# Tuning a minibinder against ribosomal RNA methyltransferase H

The target is ribosomal RNA large subunit methyltransferase H from Veillonella.

Target sequence: MKFSIYCIGKLKEPYLREGVAEFVKRLQPYGGVTITELPESKLGDKPSPSDKQKALYDEGQRLLKYCNPQAFVVLLDVYGKQMSSEELAKRISELEVQGHSEMIFFIGGAFGVSEELRQRAQWKLSISPMTFTHQMVRLVLVEQLYRACKINRNEPYHW

Starting binder: GDDGDFEILLRPRFDDEDGSYRLNFRIRRDDGELTPEDIERIERAAERFARENGISSRNPIIIFDDDDDDDEFDFEVLIFPSDDEAARIRRLRQ

A model of the two together, with the target as the first chain:
């Protein structure tokens, strides 16, 4: 399974970039992961609620352009379904058996996720009911994808 | 030519701090919108560079550059050699 991650905004902390890079390297033997960080909406110093809503919509529309019909689309969404690492691994394996060769993961920006993108996603995944920054979600996601690969191959990493 | 809205700024450099090779690309769009095809072009260019330089990784990190205003989008692409490949690259730079 090849993984593609599309996200709004770039990582601003070196420790996050280093952590994400480590799991990108580790995923290479298992089909790999490509990460594309797209531009954030530019807002002034004190954006109005209307400005924030437009930025959210525009970011969602940019992400929707990458909804390839042949790929399985997952949205990272705090209101989505939570699952264990074992459940995630099982779902990935089932998608491979069904003939999917690519999964696309979308991570919205600082303003969250548009309703249009939420409705379009084939699967909505919640990492936690707690709120994380979209940058932290990136790190957690790549680690969990690596963990899923280790589980599916019965290799040491997951206890 | 056919790639008038897609410019490849190939100034590859190896970053000793994170062990990545860094490439730079520019995309021009009159409507200010990136397309999936633009990202695919960047991915193919990165893959070709990796192949030509003995780097086994095919999965880059593609990062937009903050100075991509108006109808220009500049991207930095990180390619991650293996530890052995990185050691080879460091020796060749000396």
């Amino acid at each position: 399974m090849k993984f593609s991650i599309y996200c709004i905004g770039k990582l601003k902390e070196p420790y996050l970039r280093e952590g994400v890079a480590e799991f990108v390297k580790r995923l290479q033997p298992y089909g790999g992961v490509t990460i594309t960080e797209l531009p954030e909406s530019k807002l002034g110093d004190k954006p109005s609620p209307s400005d924030k809503q437009k930025a959210l919509y525009d970011e969602g529309q940019r992400l929707l352009k990458y909804c390839n019909p042949q790929a399985f689309v997952v949205l990272l969404d705090v209101y989505g379904k939570q699952m264990s690492s074992e459940e995630l691994a099982k779902r990935i394996s089932e998608l491979e058996v069904q003939g999917h060769s690519e999964m696309i993961f979308f991570i919205g920006g600082a303003f969250g996720v548009s309703e249009e993108l939420r409705q379009r996603a084939q699967w909505k995944l919640s990492i936690s009911p707690m709120t994380f920054t979209h940058q932290m979600v990136r790190l957690v996601l790549v680690e969990q994808l690596y963990r899923a690969c280790k589980i599916n191959r019965n290799e040491p990493y997951h206890w | 030519g056919d790639d008038g809205d897609f410019e490849i700024l190939l100034r590859p450099r190896f970053d000793d701090e994170d062990g990545s090779y860094r490439l730079n690309f520019r995309i021009r769009r009159d409507d200010g919108e990136l397309t999936p095809e633009d990202i695919e072009r960047i991915e193919r260019a990165a893959e070709r560079f990796a192949r030509e330089n003995g780097i086994s990784s095919r999965n880059p990190i593609i990062i937009f550059d903050d100075d991509d205003d108006d109808d220009e989008f500049d991207f930095e692409v990180l390619i991650f050699p293996s530890d052995d490949e990185a050691a080879r690259i460091r020796r060749l730079r000396q």

Every structure and binding effect here is a computed estimate, not a measurement.

## 1. L9F and I62V

Binder L9, in a loop, has no stable target contact. I62, in the fourth strand, pairs its backbone with target I35 and E37 and rests against T36. Introducing L9F and I62V sharply lowers predicted affinity, and the starting binder remains the template. No reliable pose emerges, and either mutation could be responsible.

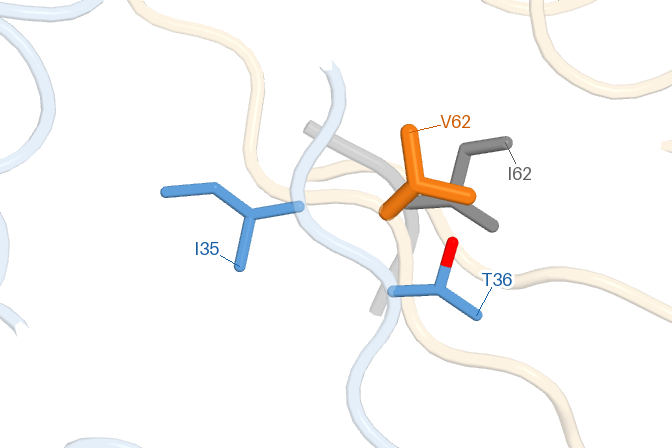
I62V near target I35 and T36, with the old side chain gray, the new one orange and target residues blue. In every panel, a dashed line is a polar contact in that particular model; the text goes by what most predictions agree on, which may be fewer bonds.

## 2. I63Y

Binder I63, also in the fourth strand, lies against target K10. The predicted binding call for I63Y is a gain, and this design becomes the template. Y63 meets target R17 and E37, and binder D70 gains a salt bridge to target K42. The longer side chain may help by reaching surface that isoleucine misses.

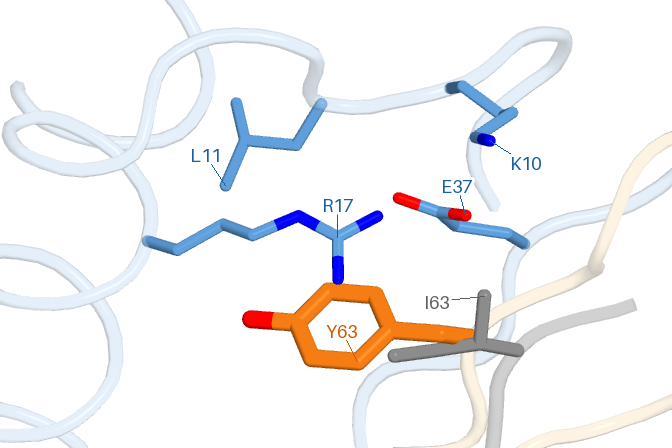
I63Y beside target K10, L11, R17 and E37.

## 3. N59S and F64L

Binder N59, in the loop before that strand, contacts target G32 and V33. F64, within the strand, touches target E37 and P39 and makes a backbone hydrogen bond to E37. With N59S and F64L, modelled target engagement falls, so the template stays.

S59 hydrogen-bonds to target Q28 and the V33 backbone, while L64 turns to target L38 and Y66. The pose shifts, parting binder I39 from target T36 and binder L34 from target P39. These losses may outweigh the new bonds.

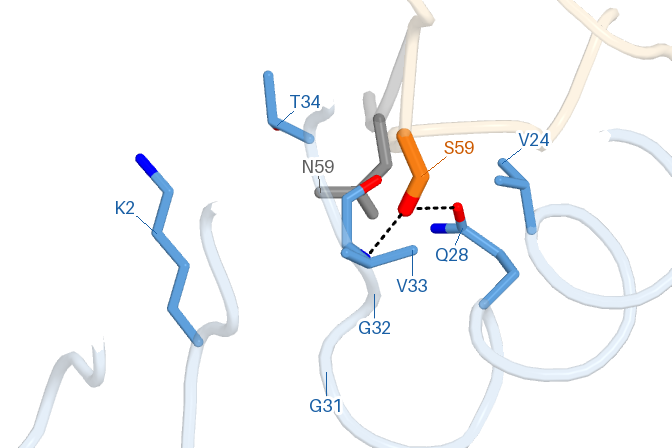
N59S among target V24, Q28, G32, V33 and T34.

## 4. Y63L and F75E

Binder Y63 lies against target R17 and E37, and F75, in the fifth strand, grazes E37. Introducing Y63L and F75E greatly lowers predicted affinity, and both are dropped. The complex has no dependable pose. Repulsion between binder E75 and target E37 is conceivable, but the two mutations' effects cannot be separated.

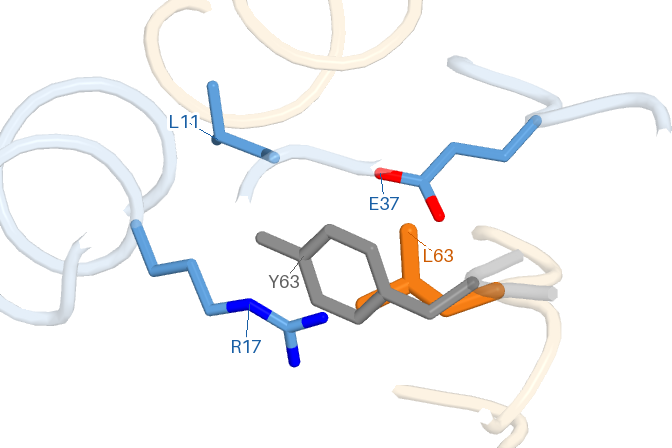
Y63L laid onto the earlier design's pose, beside target L11, R17 and E37.

## 5. D70L

Binder loop residue D70 forms a salt bridge with target K42. The computed call for D70L is essentially no change, and the template keeps D70. Leucine only brushes K42, suggesting that this bridge contributes little, as is common for ion pairs exposed to water.

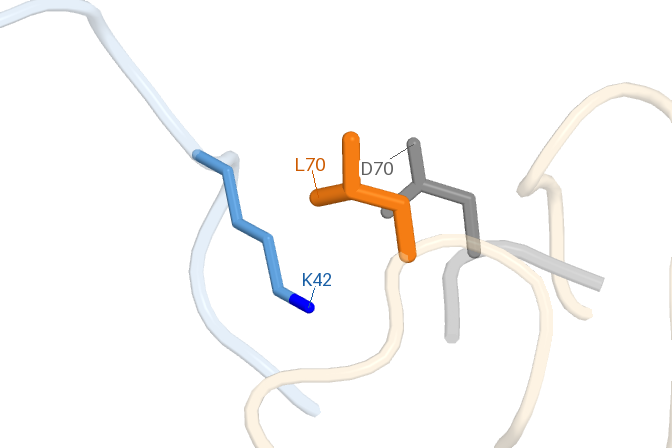
D70L beside target K42.

## 6. P60L

Binder P60, early in the fourth strand, rests on target T34 and pairs its backbone with I35. Modelled engagement improves with P60L, which joins the template.

L60 pairs with both target V33 and I35, and binder N59 gains hydrogen bonds to the target backbone at V24 and V33. Proline lacks the amide hydrogen that a strand donates to its partner, so replacing it probably lets the pairing extend.

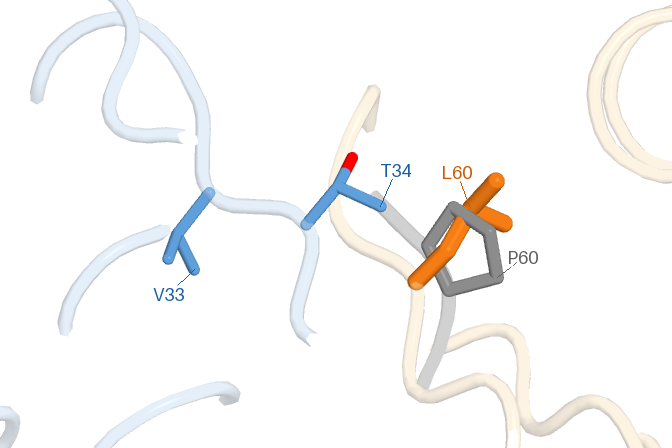
P60L beside target V33 and T34.

## 7. I62W

Binder I62 sits against target T36, with backbone bonds to I35 and E37. Introducing I62W lowers predicted affinity steeply, and I62 is retained. Tryptophan still reaches T36 and pairs with I35, but the bond to E37 disappears, as does binder I39's contact with T36. The bulky ring probably wedges the strands apart.

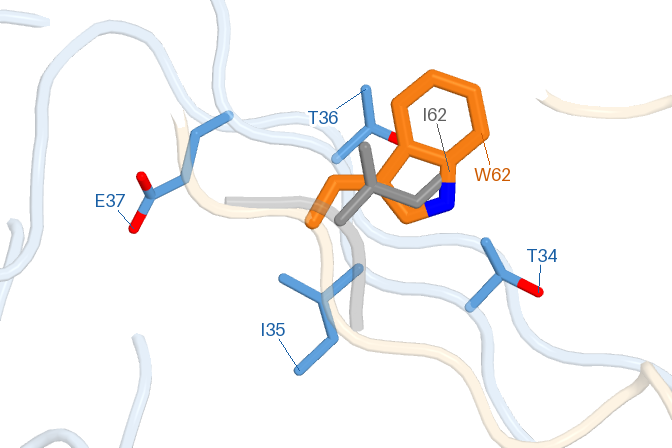
I62W against target T34, I35, T36 and E37.

## 8. L34K

Binder loop residue L34 lightly touches target L38, P39 and Y66. The predicted call for L34K is a large loss, leaving the template as it is. Lysine only skims target Y66, while binder F73 leaves target P39 and binder F64 loses its backbone bond to target E37. Leucine may support the surrounding hydrophobic packing in a way a charged side chain cannot.

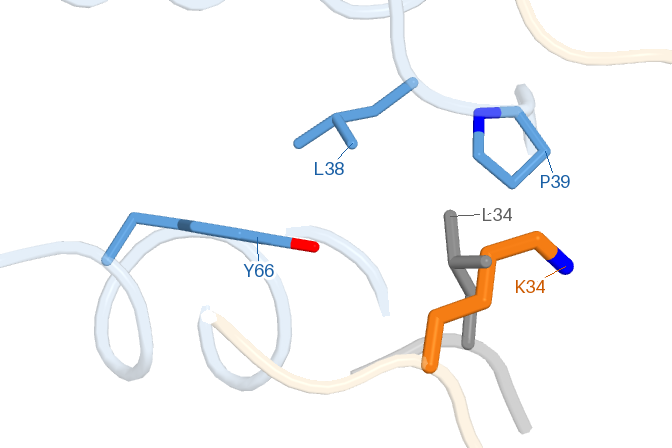
L34K near target L38, P39 and Y66.

## 9. P81L

Binder P81, in a loop, just reaches target Q28. Modelled engagement with P81L is comparable to the template's, and it is not adopted. Leucine finds no lasting contact. Unlike position 60, this site has no pairing with the target to extend, which may explain why removing proline achieves little.

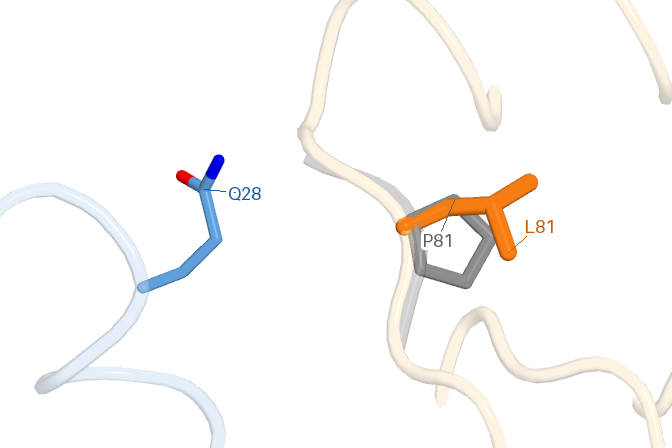
P81L near target Q28.

## 10. N59M and D66Y

Binder N59 hydrogen-bonds to the target backbone at V24 and V33 and nestles against G32. Binder D66, late in the fourth strand, grazes target K10. Introducing N59M and D66Y markedly lowers predicted affinity, and neither is kept.

M59 moves against target K25 and Q28, while the new tyrosine only brushes target K10 and K42. Methionine cannot reproduce asparagine's side-chain hydrogen bonds, a plausible cost, though D66Y may share the blame.

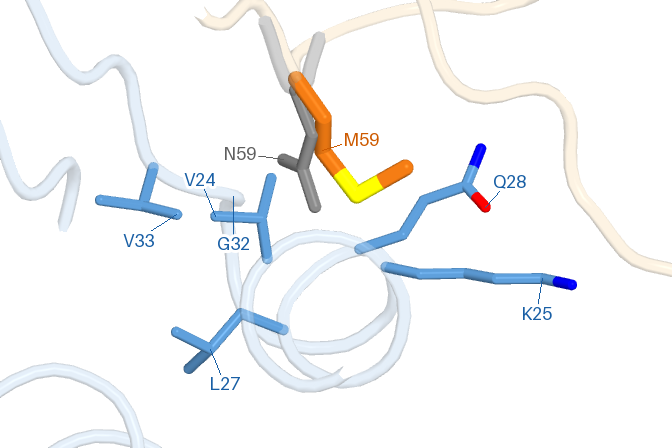
N59M among target V24, K25, Q28, G32 and V33.

## 11. D18Q

Binder loop residue D18 has a faint contact with target K25. The computed call for D18Q is no appreciable change, so the template stands. Glutamine skims target E18, A21 and K25, apparently too lightly to matter. A new salt bridge from binder E76 to target R17 brings no evident benefit.

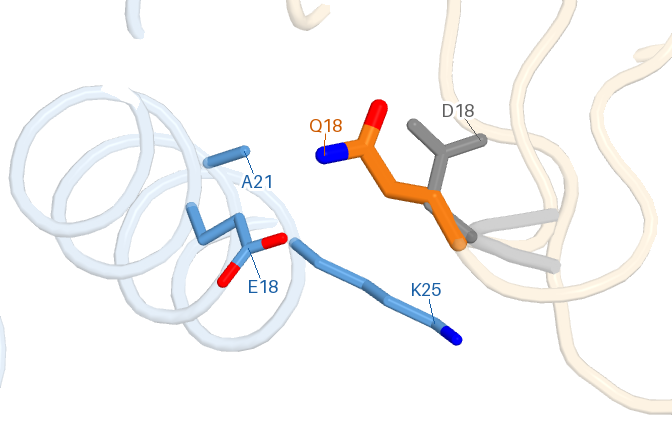
D18Q near target E18, A21 and K25.

## 12. Y63E

Binder Y63 spans target R17 and E37. With Y63E, modelled engagement stays about level, and the template keeps tyrosine. Glutamate still lies against E37 despite their like charges. The contacts do not explain this tolerance, but it suggests that the earlier gain did not strictly require an aromatic ring.

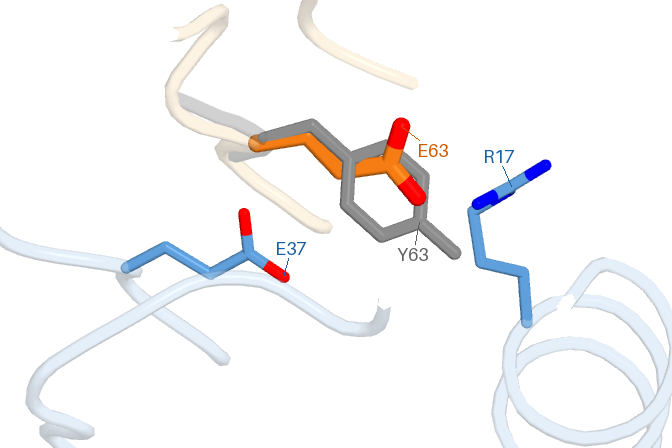
Y63E beside target R17 and E37.

## 13. D66R

Binder D66 sits at the margin of target K10. Introducing D66R leaves predicted affinity about the same, and it is not carried forward. Arginine is just as marginal there, so charge seems unimportant at this position. Elsewhere, binder E33 loses its salt bridge to target K65 without clear cost.

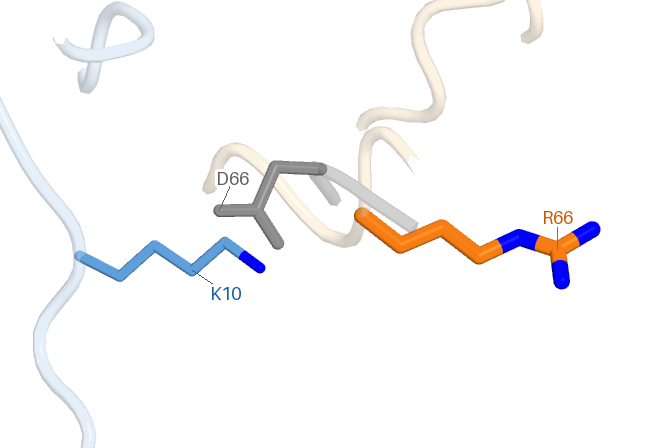
D66R near target K10.

## 14. F64L and F75Y

Binder F64 contacts target E37 and P39, and F75 lightly touches E37. The predicted call for F64L with F75Y is a gain, and both enter the template.

L64 fits against target K10 and P39, keeping the backbone bond to E37. Y75 hydrogen-bonds to the E37 backbone, presumably through its new hydroxyl. Binder Y63 also reaches target L11, and binder D67 engages target K10 and K42. The credit belongs to the pair, especially since F64L accompanied a loss in design 3.

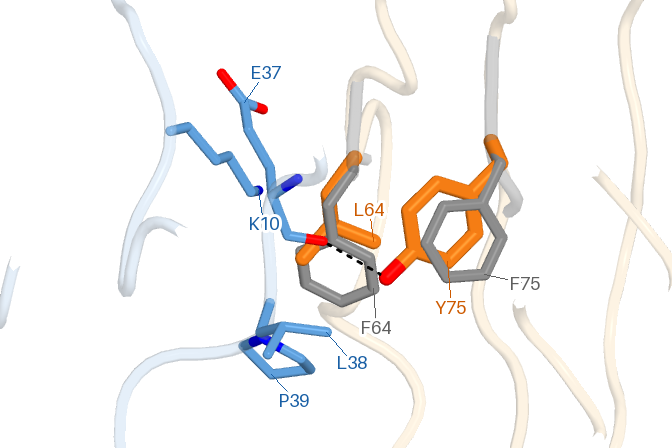
F64L and F75Y around target K10, E37, L38 and P39.

## 15. L34R

Binder L34 now rests against target P39. Modelled engagement drops heavily with L34R, so leucine stays. R34 makes a backbone hydrogen bond with target K65, but binder I39 loses target T36 and L38, and binder I61 loses target A21. As with lysine, a long, charged side chain appears to unsettle packing beyond its own site.

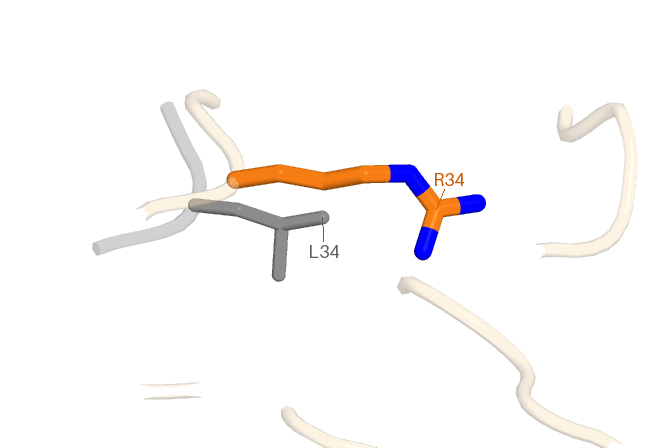
L34R with the old binder laid onto the new pose, and no target residue close enough to draw.

## 16. N59S and D69G

Binder N59 bonds to the target backbone at V24 and V33, while loop residue D69 grazes target K42. Introducing N59S and D69G roughly preserves predicted affinity, and the template is unchanged.

Serine retains those hydrogen bonds, and glycine remains marginal to K42. A small polar residue therefore seems adequate at 59 in this setting, so the loss in design 3 may reflect its partner mutation or its earlier template.

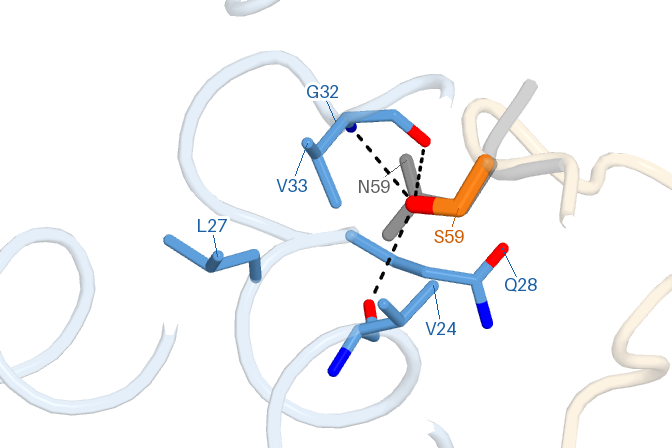
N59S among target V24, L27, Q28, G32 and V33.

## 17. D68N

Binder loop residue D68 makes a backbone hydrogen bond with target K42. The computed call for D68N is little or no change, and D68 is kept. Asparagine only brushes K42, again suggesting that individual contacts with this lysine are dispensable.

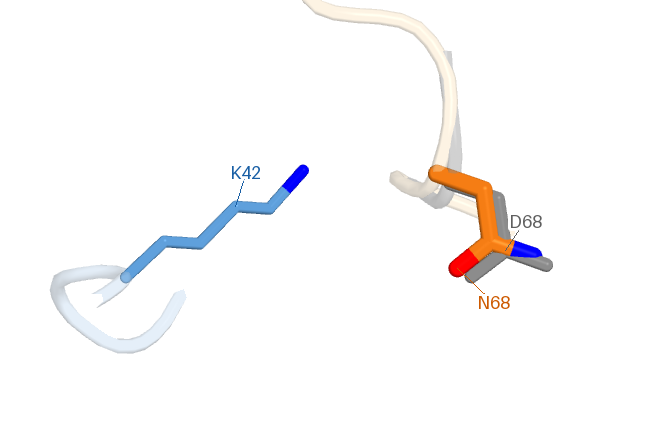
D68N beside target K42.

## The resulting binder

The best binder overall is design 14, carrying P60L, I63Y, F64L and F75Y. It is predicted to bind far better than the starting binder, with a confidently modelled interface.

Final sequence: GDDGDFEILLRPRFDDEDGSYRLNFRIRRDDGELTPEDIERIERAAERFARENGISSRNLIIYLDDDDDDDEFDYEVLIFPSDDEAARIRRLRQ

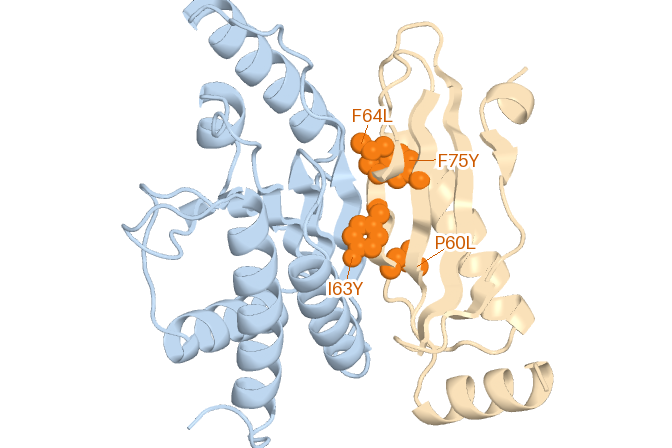
The whole final complex, with the target pale blue, the binder pale orange and side chains that differ from the start as orange spheres.

## What this target wants

The predictions favor a binder strand, positions 60 to 64, paired along target V33 to E37. They prefer leucine to proline at binder 60, probably for its free backbone amide, and isoleucine at 62 against target T34 and T36. Tyrosine at 63 improves on isoleucine, although glutamate does about as well. Binder L64 and Y75 are favored together, supplying packing at target P39 and a hydrogen bond to the E37 backbone.

Beside the strand, the models favor a hydrogen-bonding side chain, asparagine or serine, at binder 59, and hydrophobic leucine at 34. Nonpolar binder residues complete the modelled interface: P36 and I39 near target Y66, F73 on target P39, and I61 and F80 on the target helix at A21 and V24.

The clearest things to avoid are tryptophan's bulk at binder 62 and a positive charge at 34. L9F with I62V, Y63L with F75E, and N59M with D66Y are also strongly disfavored as pairs. The changes tried at binder 18, 68, 70 and 81 make little predicted difference, so strand pairing and the packing around it appear to matter more than peripheral salt bridges.